# Reshaping a minibinder against a TetR regulator

A tyrosine on one of the target's helices sits at the center of this site, offering an aromatic ring to pack against and a hydroxyl for hydrogen bonding. The target is a TetR DNA-binding regulatory protein from Lactobacillaceae, also annotated HMG-I and HMG-Y, and the binder is an 88-residue minibinder.

Target sequence: MGRKKSFNTDDVLSQIGQIFIKKGYNGTSLDDIVECTGLLRGSLYATFGSKQGMFISALKLSLERSNNQLKWGLLIVAMLEVTSRNKKVYDIVQAWYVEHQNEKIAEKIGLELLKHSGLIE

Starting binder: HSKEKLNKKGRENLRKKFKVFDYDFVKAVKNAIKKTKDPKERKRLENALKILDKLRPTLENAIYDNEFEEDFLLALKEMPAEIMKKAE

The two are predicted to dock like this:
């Protein structure tokens, strides 16, 4: 669909989420996001505010959709790279963890990390 | 990879450039408001000022979130067109 029209924010956030999962938070540049979305930096900043805002928005969308593959990838990236340095992301992930805490949550996170790392399917 | 990483001096430079951008955009839009006779264009220009007011704190914080000065400068170069598009 033409780029003359308004973009679909959810589709853009899914693309952003996928590149963050592939390259990590620190490993993803604004150039990468521009290339994968086809949007200018000005459009990305006006819509999402910053790279941090882009990550937060992608993470929030992924948590709203329970079957979204982005959820586990973005949670793993957030835990490994972002929560230690970013209060907003820490609060989002902490709230998710508290809501989903049970005897098996650590095992589930570990399995998802192994999948993320490519060590298992 | 060949981009300059931001440091304290680079962030101070970006803050100054953002202040210049902010002043210039507001001045230009207010001047256009004074000159326009079209009520629809006046409303759009007024909306542009409101959009910038809403974006200003986020853009100020983005100075500290960026690794590279170039990304923020390119965003500022593109920002007037994006604001006017949102103001429609």
């Amino acid at each position: 669909m033409g780029r003359k029209k308004s973009f679909n924010t959810d589709d853009v956030l899914s693309q952003i989420g996928q590149i963050f999962i592939k390259k990590g938070y620190n490993g993803t540049s604004l150039d990468d996001i521009v290339e994968c979305t086809g949007l200018l930096r000005g459009s990305l900043y006006a819509t999402f505010g910053s790279k941090q805002g882009m990550f937060i928005s992608a993470l929030k969308l992924s948590l709203e959709r329970s079957n979204n593959q982005l959820k586990w990838g973005l949670l793993i990236v957030a835990m490994l790279e972002v929560t230690s340095r970013n209060k907003k992301v820490y609060d989002i992930v902490q709230a998710w963890y508290v809501e989903h805490q049970n005897e098996k949550i650590a095992e589930k996170i570990g399995l998802e990390l192994l999948k993320h790392s490519g060590l298992i399917e | 990879h060949s981009k300059e990483k931001l440091n304290k001096k680079g962030r101070e430079n970006l803050r100054k450039k953002f202040k210049v951008f902010d002043y210039d955009f507001v001045k230009a839009v207010k001047n256009a408001i004074k000159k326009t006779k079209d009520p629809k264009e006046r409303k759009r220009l007024e909306n542009a000022l409101k959009i910038l007011d809403k974006l200003r704190p986020t853009l100020e914080n983005a100075i500290y979130d960026n690794e590279f000065e170039e990304d923020f400068l390119l965003a500022l170069k593109e920002m007037p067109a994006e604001i006017m598009k949102k103001a429609e």

All structures and binding outcomes here are computed, and none is measured.

The tyrosine is target Y45, with target R41 about one helical turn away. The binder meets them mainly through helices 2 and 3. Each variant edits the best binder so far, called the incumbent, and is compared with it.

## Variant 1

With L to F at position 59 and D to V at position 65, predicted affinity decreases sharply. In the incumbent's helix 2, L59 rests on target Y45, while D65 hydrogen-bonds to target Y25, S50 and the backbone of K51 and Q52. The variant cannot be placed reliably on the target. Valine cannot make those side-chain bonds and phenylalanine needs more room, so either edit could be responsible.

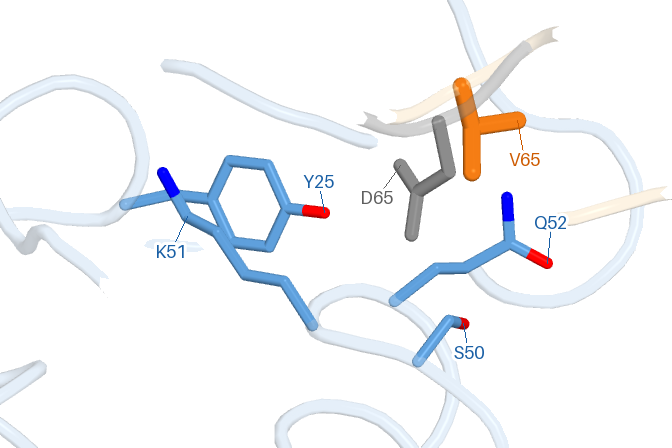
D to V at position 65, overlaid on the incumbent's pose, with the old side chain gray, the new one orange, and target Y25, S50, K51 and Q52 blue. Each close-up shows one of several predicted models, with close polar atoms joined by dashes; only those that persist from model to model count as bonds in the text.

## Variant 2

A to I at position 75 decreases predicted affinity. Both side chains reach from helix 3 to target R41 and Y45, but binder L59 now loses target Y45, and binder D65 loses target S50. In these surroundings, the extra bulk may disturb the seating of helix 2.

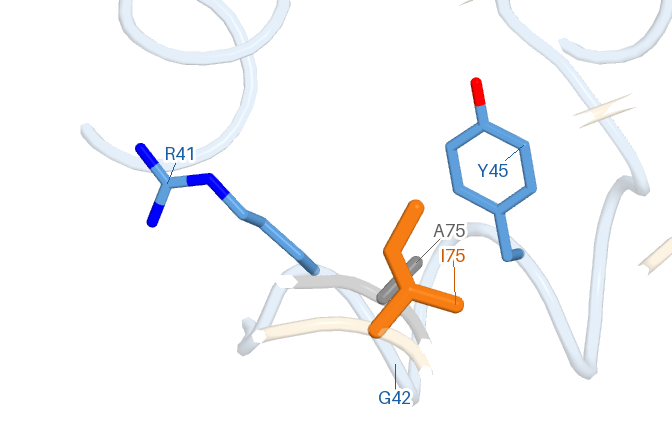
A to I at position 75, beside target R41, G42 and Y45.

## Variant 3

Pairing T to Q at position 58 with D to W at position 71 brings a large decrease in predicted affinity. Binder T58 had touched target G49, while binder D71 lay against target L30 and formed a salt bridge with R41. No dependable binding mode remains. Losing the charge pair is a plausible cause, though the edits are not separated here.

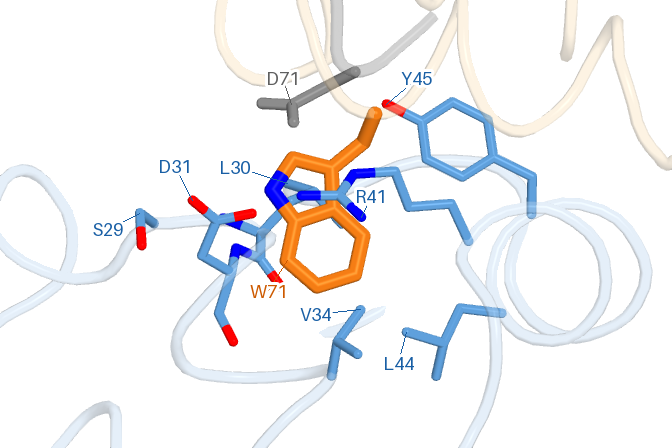
D to W at position 71, overlaid on the incumbent's pose near target L30, D31, R41 and Y45.

## Variant 4

E to I at position 82 greatly increases predicted affinity. Old and new side chains both pack from helix 3 against target G42 and S43, and isoleucine probably covers these small residues without the cost of burying a charge. Elsewhere, binder E67 gains a salt bridge to target K51, while binder T58 and D65 let go of target G49 and S50, respectively. This variant becomes the incumbent.

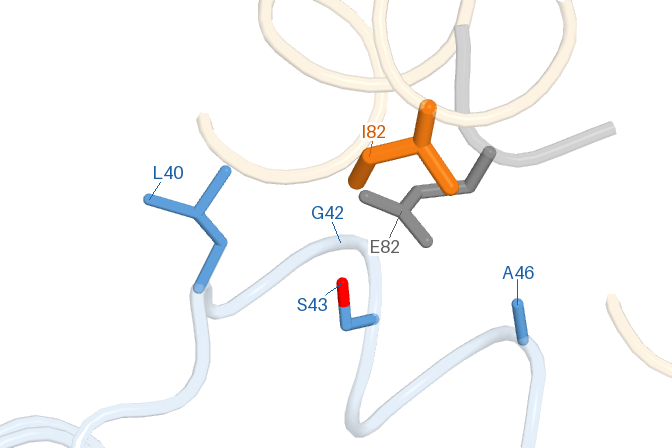
E to I at position 82, with target L40, G42, S43 and A46.

## Variant 5

After A to W at position 75, predicted affinity decreases steeply. The binder's alanine had tucked a single methyl group against target R41 and Y45. Tryptophan yields no convincing complex, which suggests that its double ring is too large for the space.

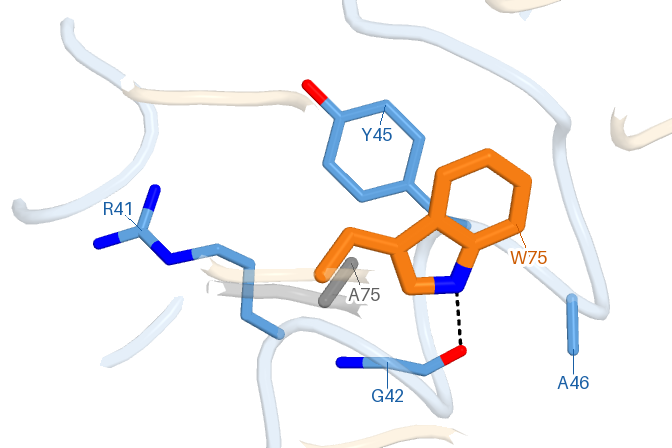
A to W at position 75, among target R41, G42, Y45 and A46.

## Variant 6

L to F at position 55 and A to G at position 62 together decrease predicted affinity heavily. Binder L55 had met target A46, and binder A62 had met target Y45 and G49. The binder's placement is now uncertain. Phenylalanine may crowd the interface, or glycine may loosen helix 2 while removing a packing methyl group.

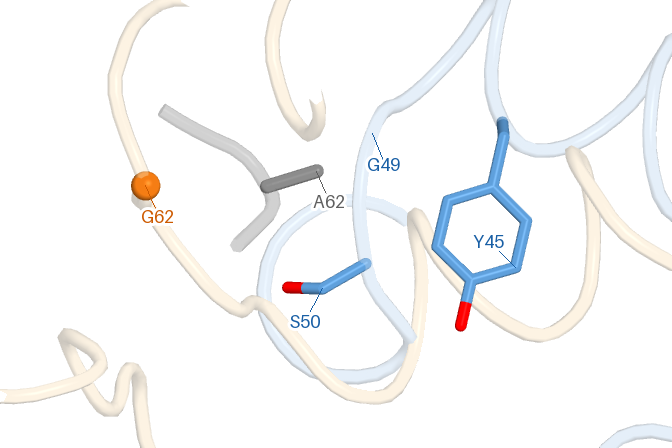
A to G at position 62, overlaid on the incumbent's pose beside target Y45, G49 and S50.

## Variant 7

For D to Y at position 71, the decrease in predicted affinity is large. Binder D71, on helix 3, had packed against target L30 and paired with the positive charge of R41. Tyrosine is neutral and much bigger, and either property could explain why no reliable pose emerges.

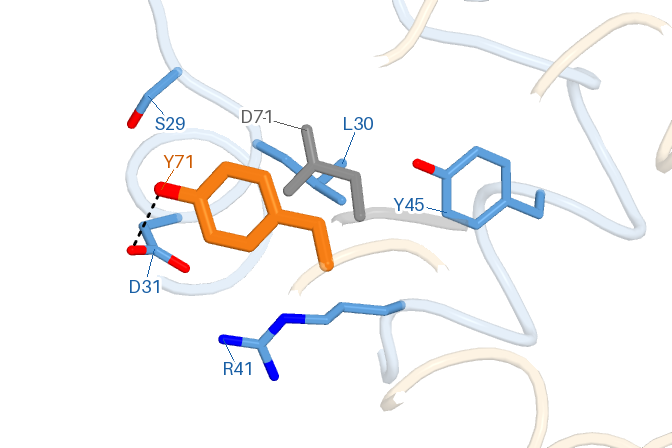
D to Y at position 71, near target L30, D31, R41 and Y45.

## Variant 8

E to L at position 78 sharply decreases predicted affinity. From helix 3, binder E78 had lain along target L40 and hydrogen-bonded to the backbone of R41 and G42. The variant has no well-defined bound position. Leucine could supply packing, but it would probably leave those backbone groups without a partner.

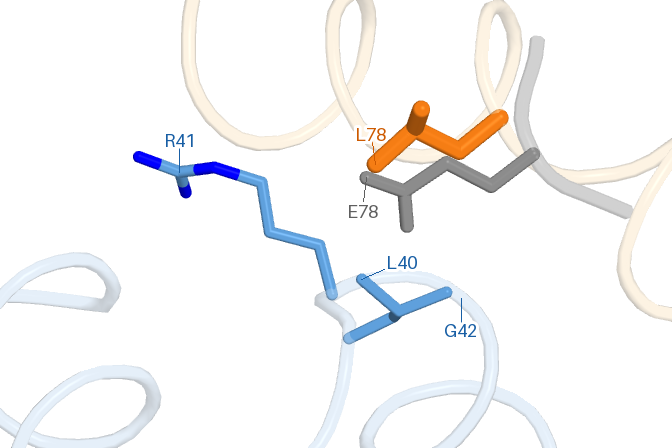
E to L at position 78, facing target L40, R41 and G42.

## Variant 9

With L to V at position 55, predicted affinity increases. Valine keeps the contact with target A46, and binder D65 gains hydrogen bonds to target S50 and Q52. The shorter side chain may let helix 2 settle more comfortably. The new incumbent carries V55 and I82.

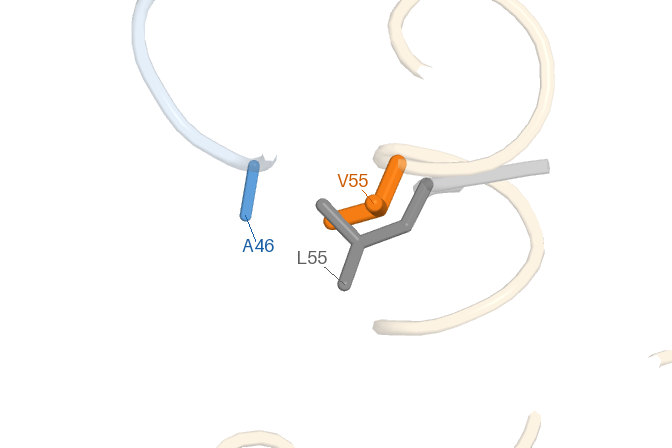
L to V at position 55, next to target A46.

## Variant 10

A to K at position 75 produces a steep decrease in predicted affinity. Alanine had fitted against target R41 and Y45, whereas lysine gives no trustworthy pose. A long, positive side chain would likely be both cramped here and repelled by the arginine.

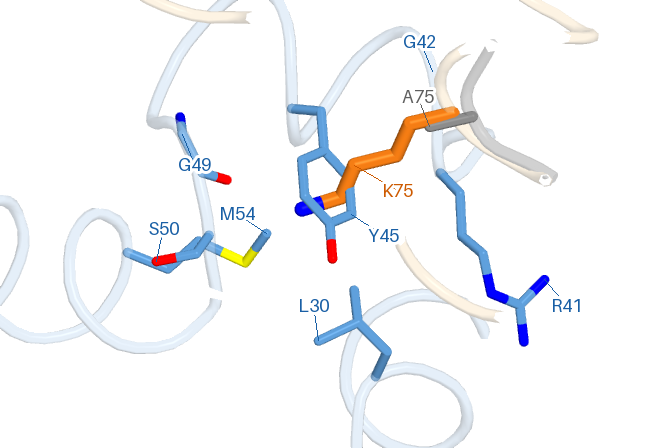
A to K at position 75, overlaid on the incumbent's pose near target L30, R41, G42 and Y45.

## Variant 11

Following D to E at position 65, predicted affinity decreases. Glutamate preserves the charge, the hydrogen bonds to target S50 and Q52, and the packing against Q52. Binder A62, however, loses touch with target S50, so the extra methylene may hold this end of helix 2 farther out.

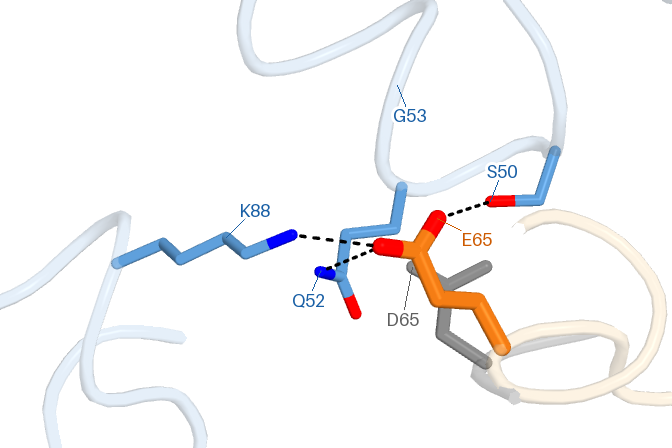
D to E at position 65, with target S50, Q52, G53 and K88.

## Variant 12

A to I at position 75, now in a binder carrying V55 and I82, greatly decreases predicted affinity. Isoleucine touches target G42 as well as R41 and Y45, and the binder shifts. Binder T58 gains target Y45 and G49, and binder D65 hydrogen-bonds to that tyrosine. Meanwhile, binder V55, L59 and A62 lose target A46, Y45 and G49, respectively. The rearrangement seems to cost more than it returns.

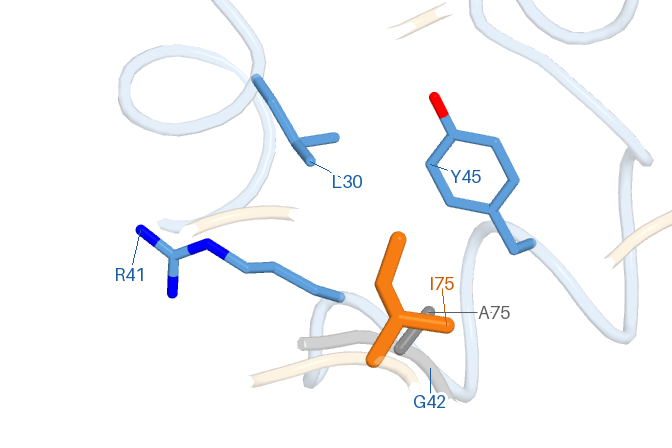
A to I at position 75, among target L30, R41, G42 and Y45.

## Variant 13

When D to W at position 71 is made alone, predicted affinity decreases sharply. Aspartate had touched target L30 and Y45 and bridged to R41, despite the nearby negative charge of target D31. Tryptophan leaves the binding mode unresolved. Relieving that repulsion apparently cannot make up for the added bulk and the missing salt bridge.

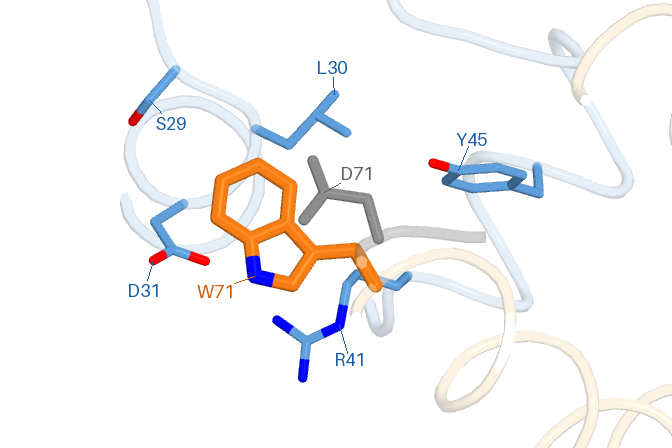
D to W at position 71, beside target L30, D31, R41 and Y45.

## Variant 14

L to M at position 59 leads to a large decrease in predicted affinity. Methionine lies against target Y45, as leucine did. Binder K3 comes close to the like charge of target R41, and binder I82 loses target L40, but these modest changes do not readily explain so large an effect.

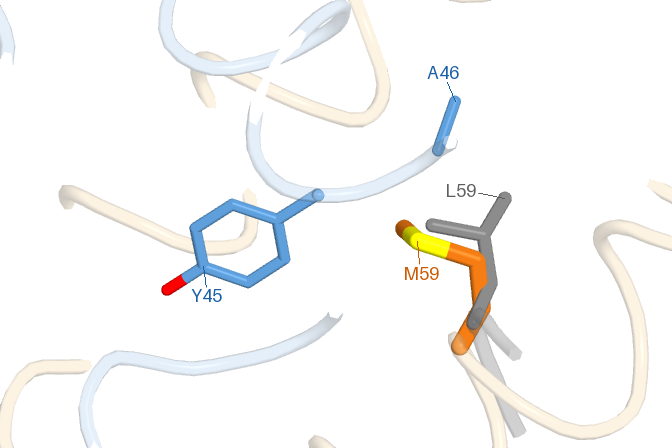
L to M at position 59, alongside target Y45 and A46.

## Variant 15

D to Y at position 71, made in the V55 incumbent, decreases predicted affinity heavily. Aspartate's packing against target L30 and Y45 and its salt bridge with R41 give way to an uncertain pose. As in variants 7 and 13, a small acid appears to suit this spot better than an aromatic ring.

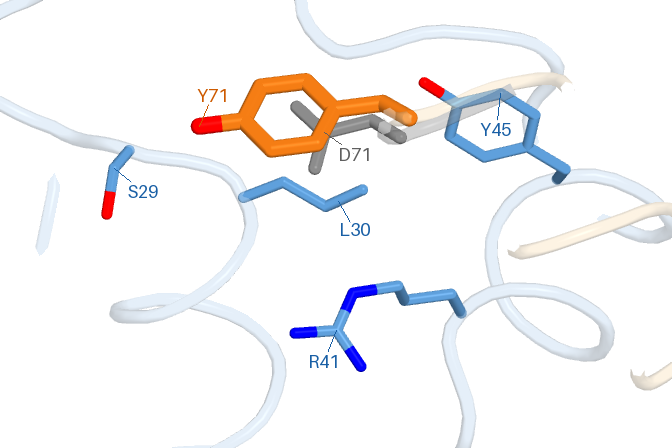
D to Y at position 71, with target S29, L30, R41 and Y45.

## Variant 16

With N to V at position 66 and A to I at position 75, predicted affinity increases. In the loop between helices 2 and 3, binder V66 keeps asparagine's packing against target Y45 but gives up its hydrogen bond. Binder I75 adds target G42 to R41 and Y45. The binder moves, bringing its T58 onto target Y45 and G49 and its D65 into a hydrogen bond with that tyrosine. Binder L59 leaves target Y45, and binder A62 leaves target G49 and S50.

Only position 66 separates this design from variant 12, so valine helps when I75 is present, although it is untested beside A75. A nonpolar contact may tolerate the shift better than a hydrogen bond, which needs precise geometry. Both edits join the incumbent.

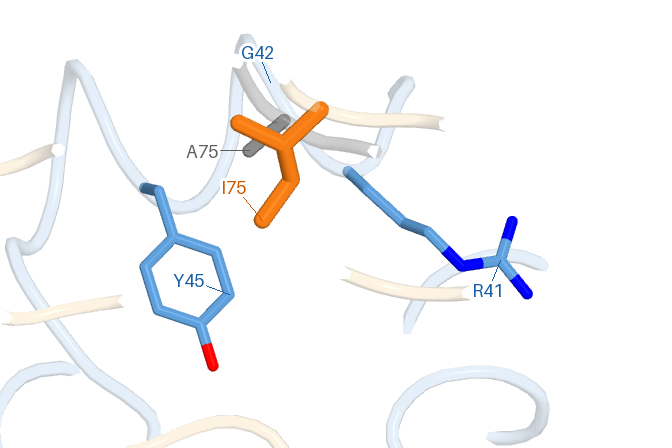
A to I at position 75, against target R41, G42 and Y45.

## Variant 17

I to V at position 75 steeply decreases predicted affinity. Valine still reaches target R41, G42 and Y45, but the binder repositions. Its T58 loses target Y45 and G49, and its D65 loses the bond to the tyrosine. In exchange, binder L59, D65 and E67 gain contacts with target Y45, Q52 and K51, respectively. Isoleucine's extra carbon may support the arrangement that suits binder V66.

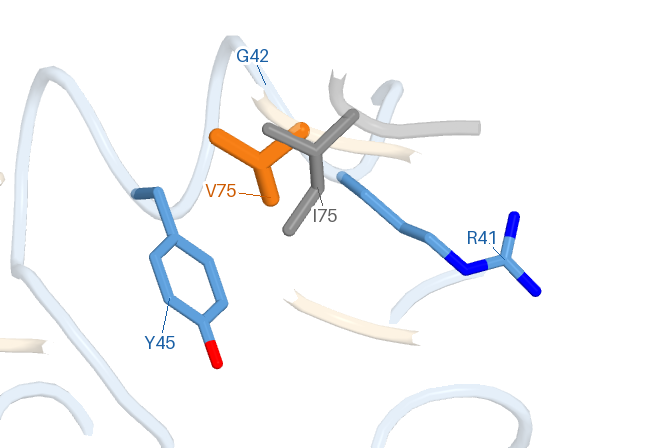
I to V at position 75, beside target R41, G42 and Y45.

## Variant 18

Combining L to Y at position 74 with I to N at position 82 greatly decreases predicted affinity. On helix 3, binder L74 had leaned on target R41, and binder I82 had covered target G42 and S43. No credible complex is predicted. Both edits add polar groups to nonpolar contacts, and their shares of the loss cannot be separated.

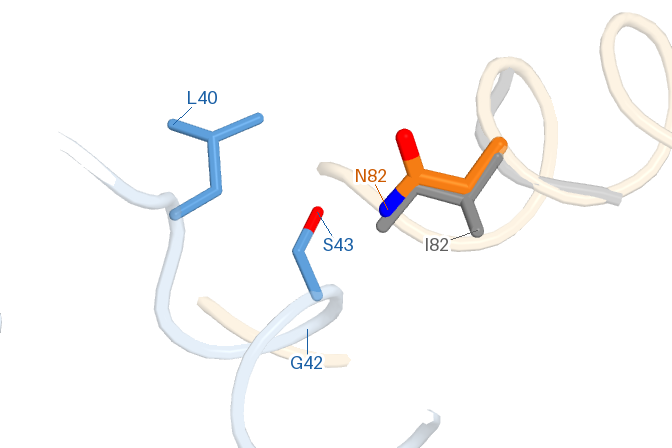
I to N at position 82, overlaid on the incumbent's pose near target L40, G42 and S43.

## Variant 19

K to E at position 85 leaves predicted affinity essentially unchanged. Neither side chain makes a lasting target contact from this part of helix 3, which probably explains why reversing the charge matters so little. The incumbent keeps K85.

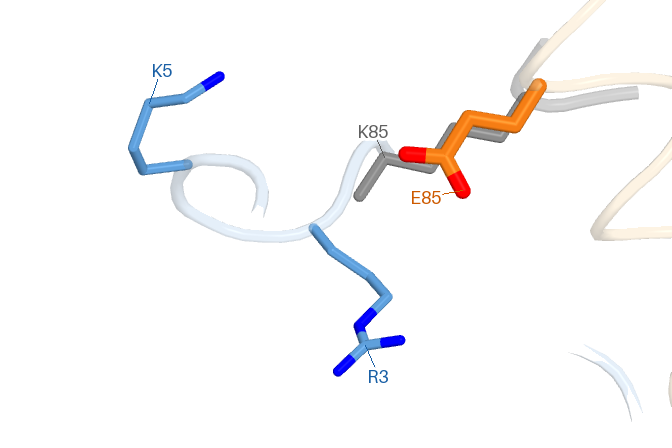
K to E at position 85, with target R3 and K5.

## What this target asks of a binder

Variant 16 is the best design overall, with a confidently modelled interface and much higher predicted affinity than the start. It carries L to V at position 55, N to V at position 66, A to I at position 75 and E to I at position 82.

Final binder: HSKEKLNKKGRENLRKKFKVFDYDFVKAVKNAIKKTKDPKERKRLENALKILDKVRPTLENAIYDVEFEEDFLLILKEMPAIIMKKAE

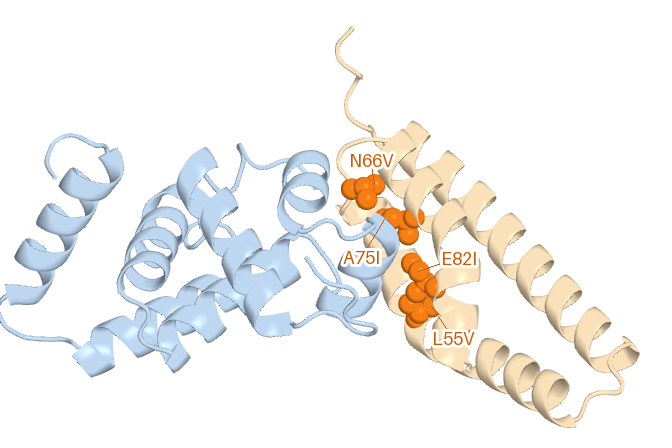
The final complex, with the target pale blue, the binder pale orange, and side chains that differ from the start as orange spheres.

The predictions favor compact nonpolar side chains along the target helix from R41 to A46. Binder V55 meets target A46, binder I82 covers target G42 and S43, and binder T58, A62, V66 and I75 surround target Y45. Binder positions 66 and 75 are best chosen together, since alanine at 75 is preferred with N66, while isoleucine is favored with V66.

They also favor keeping three binder acids: D65 near target Y45, S50 and K51, D71 paired with target R41, and E78 at the backbone of target R41 and G42.

In the binder, they disfavor aromatic rings at 71, tryptophan or lysine at 75, and leucine at 78. Even conservative edits, such as methionine at 59, glutamate at 65 or trimming I75 to valine, decrease predicted affinity while keeping their own contacts, so each side chain should be judged by how the whole binder sits around it.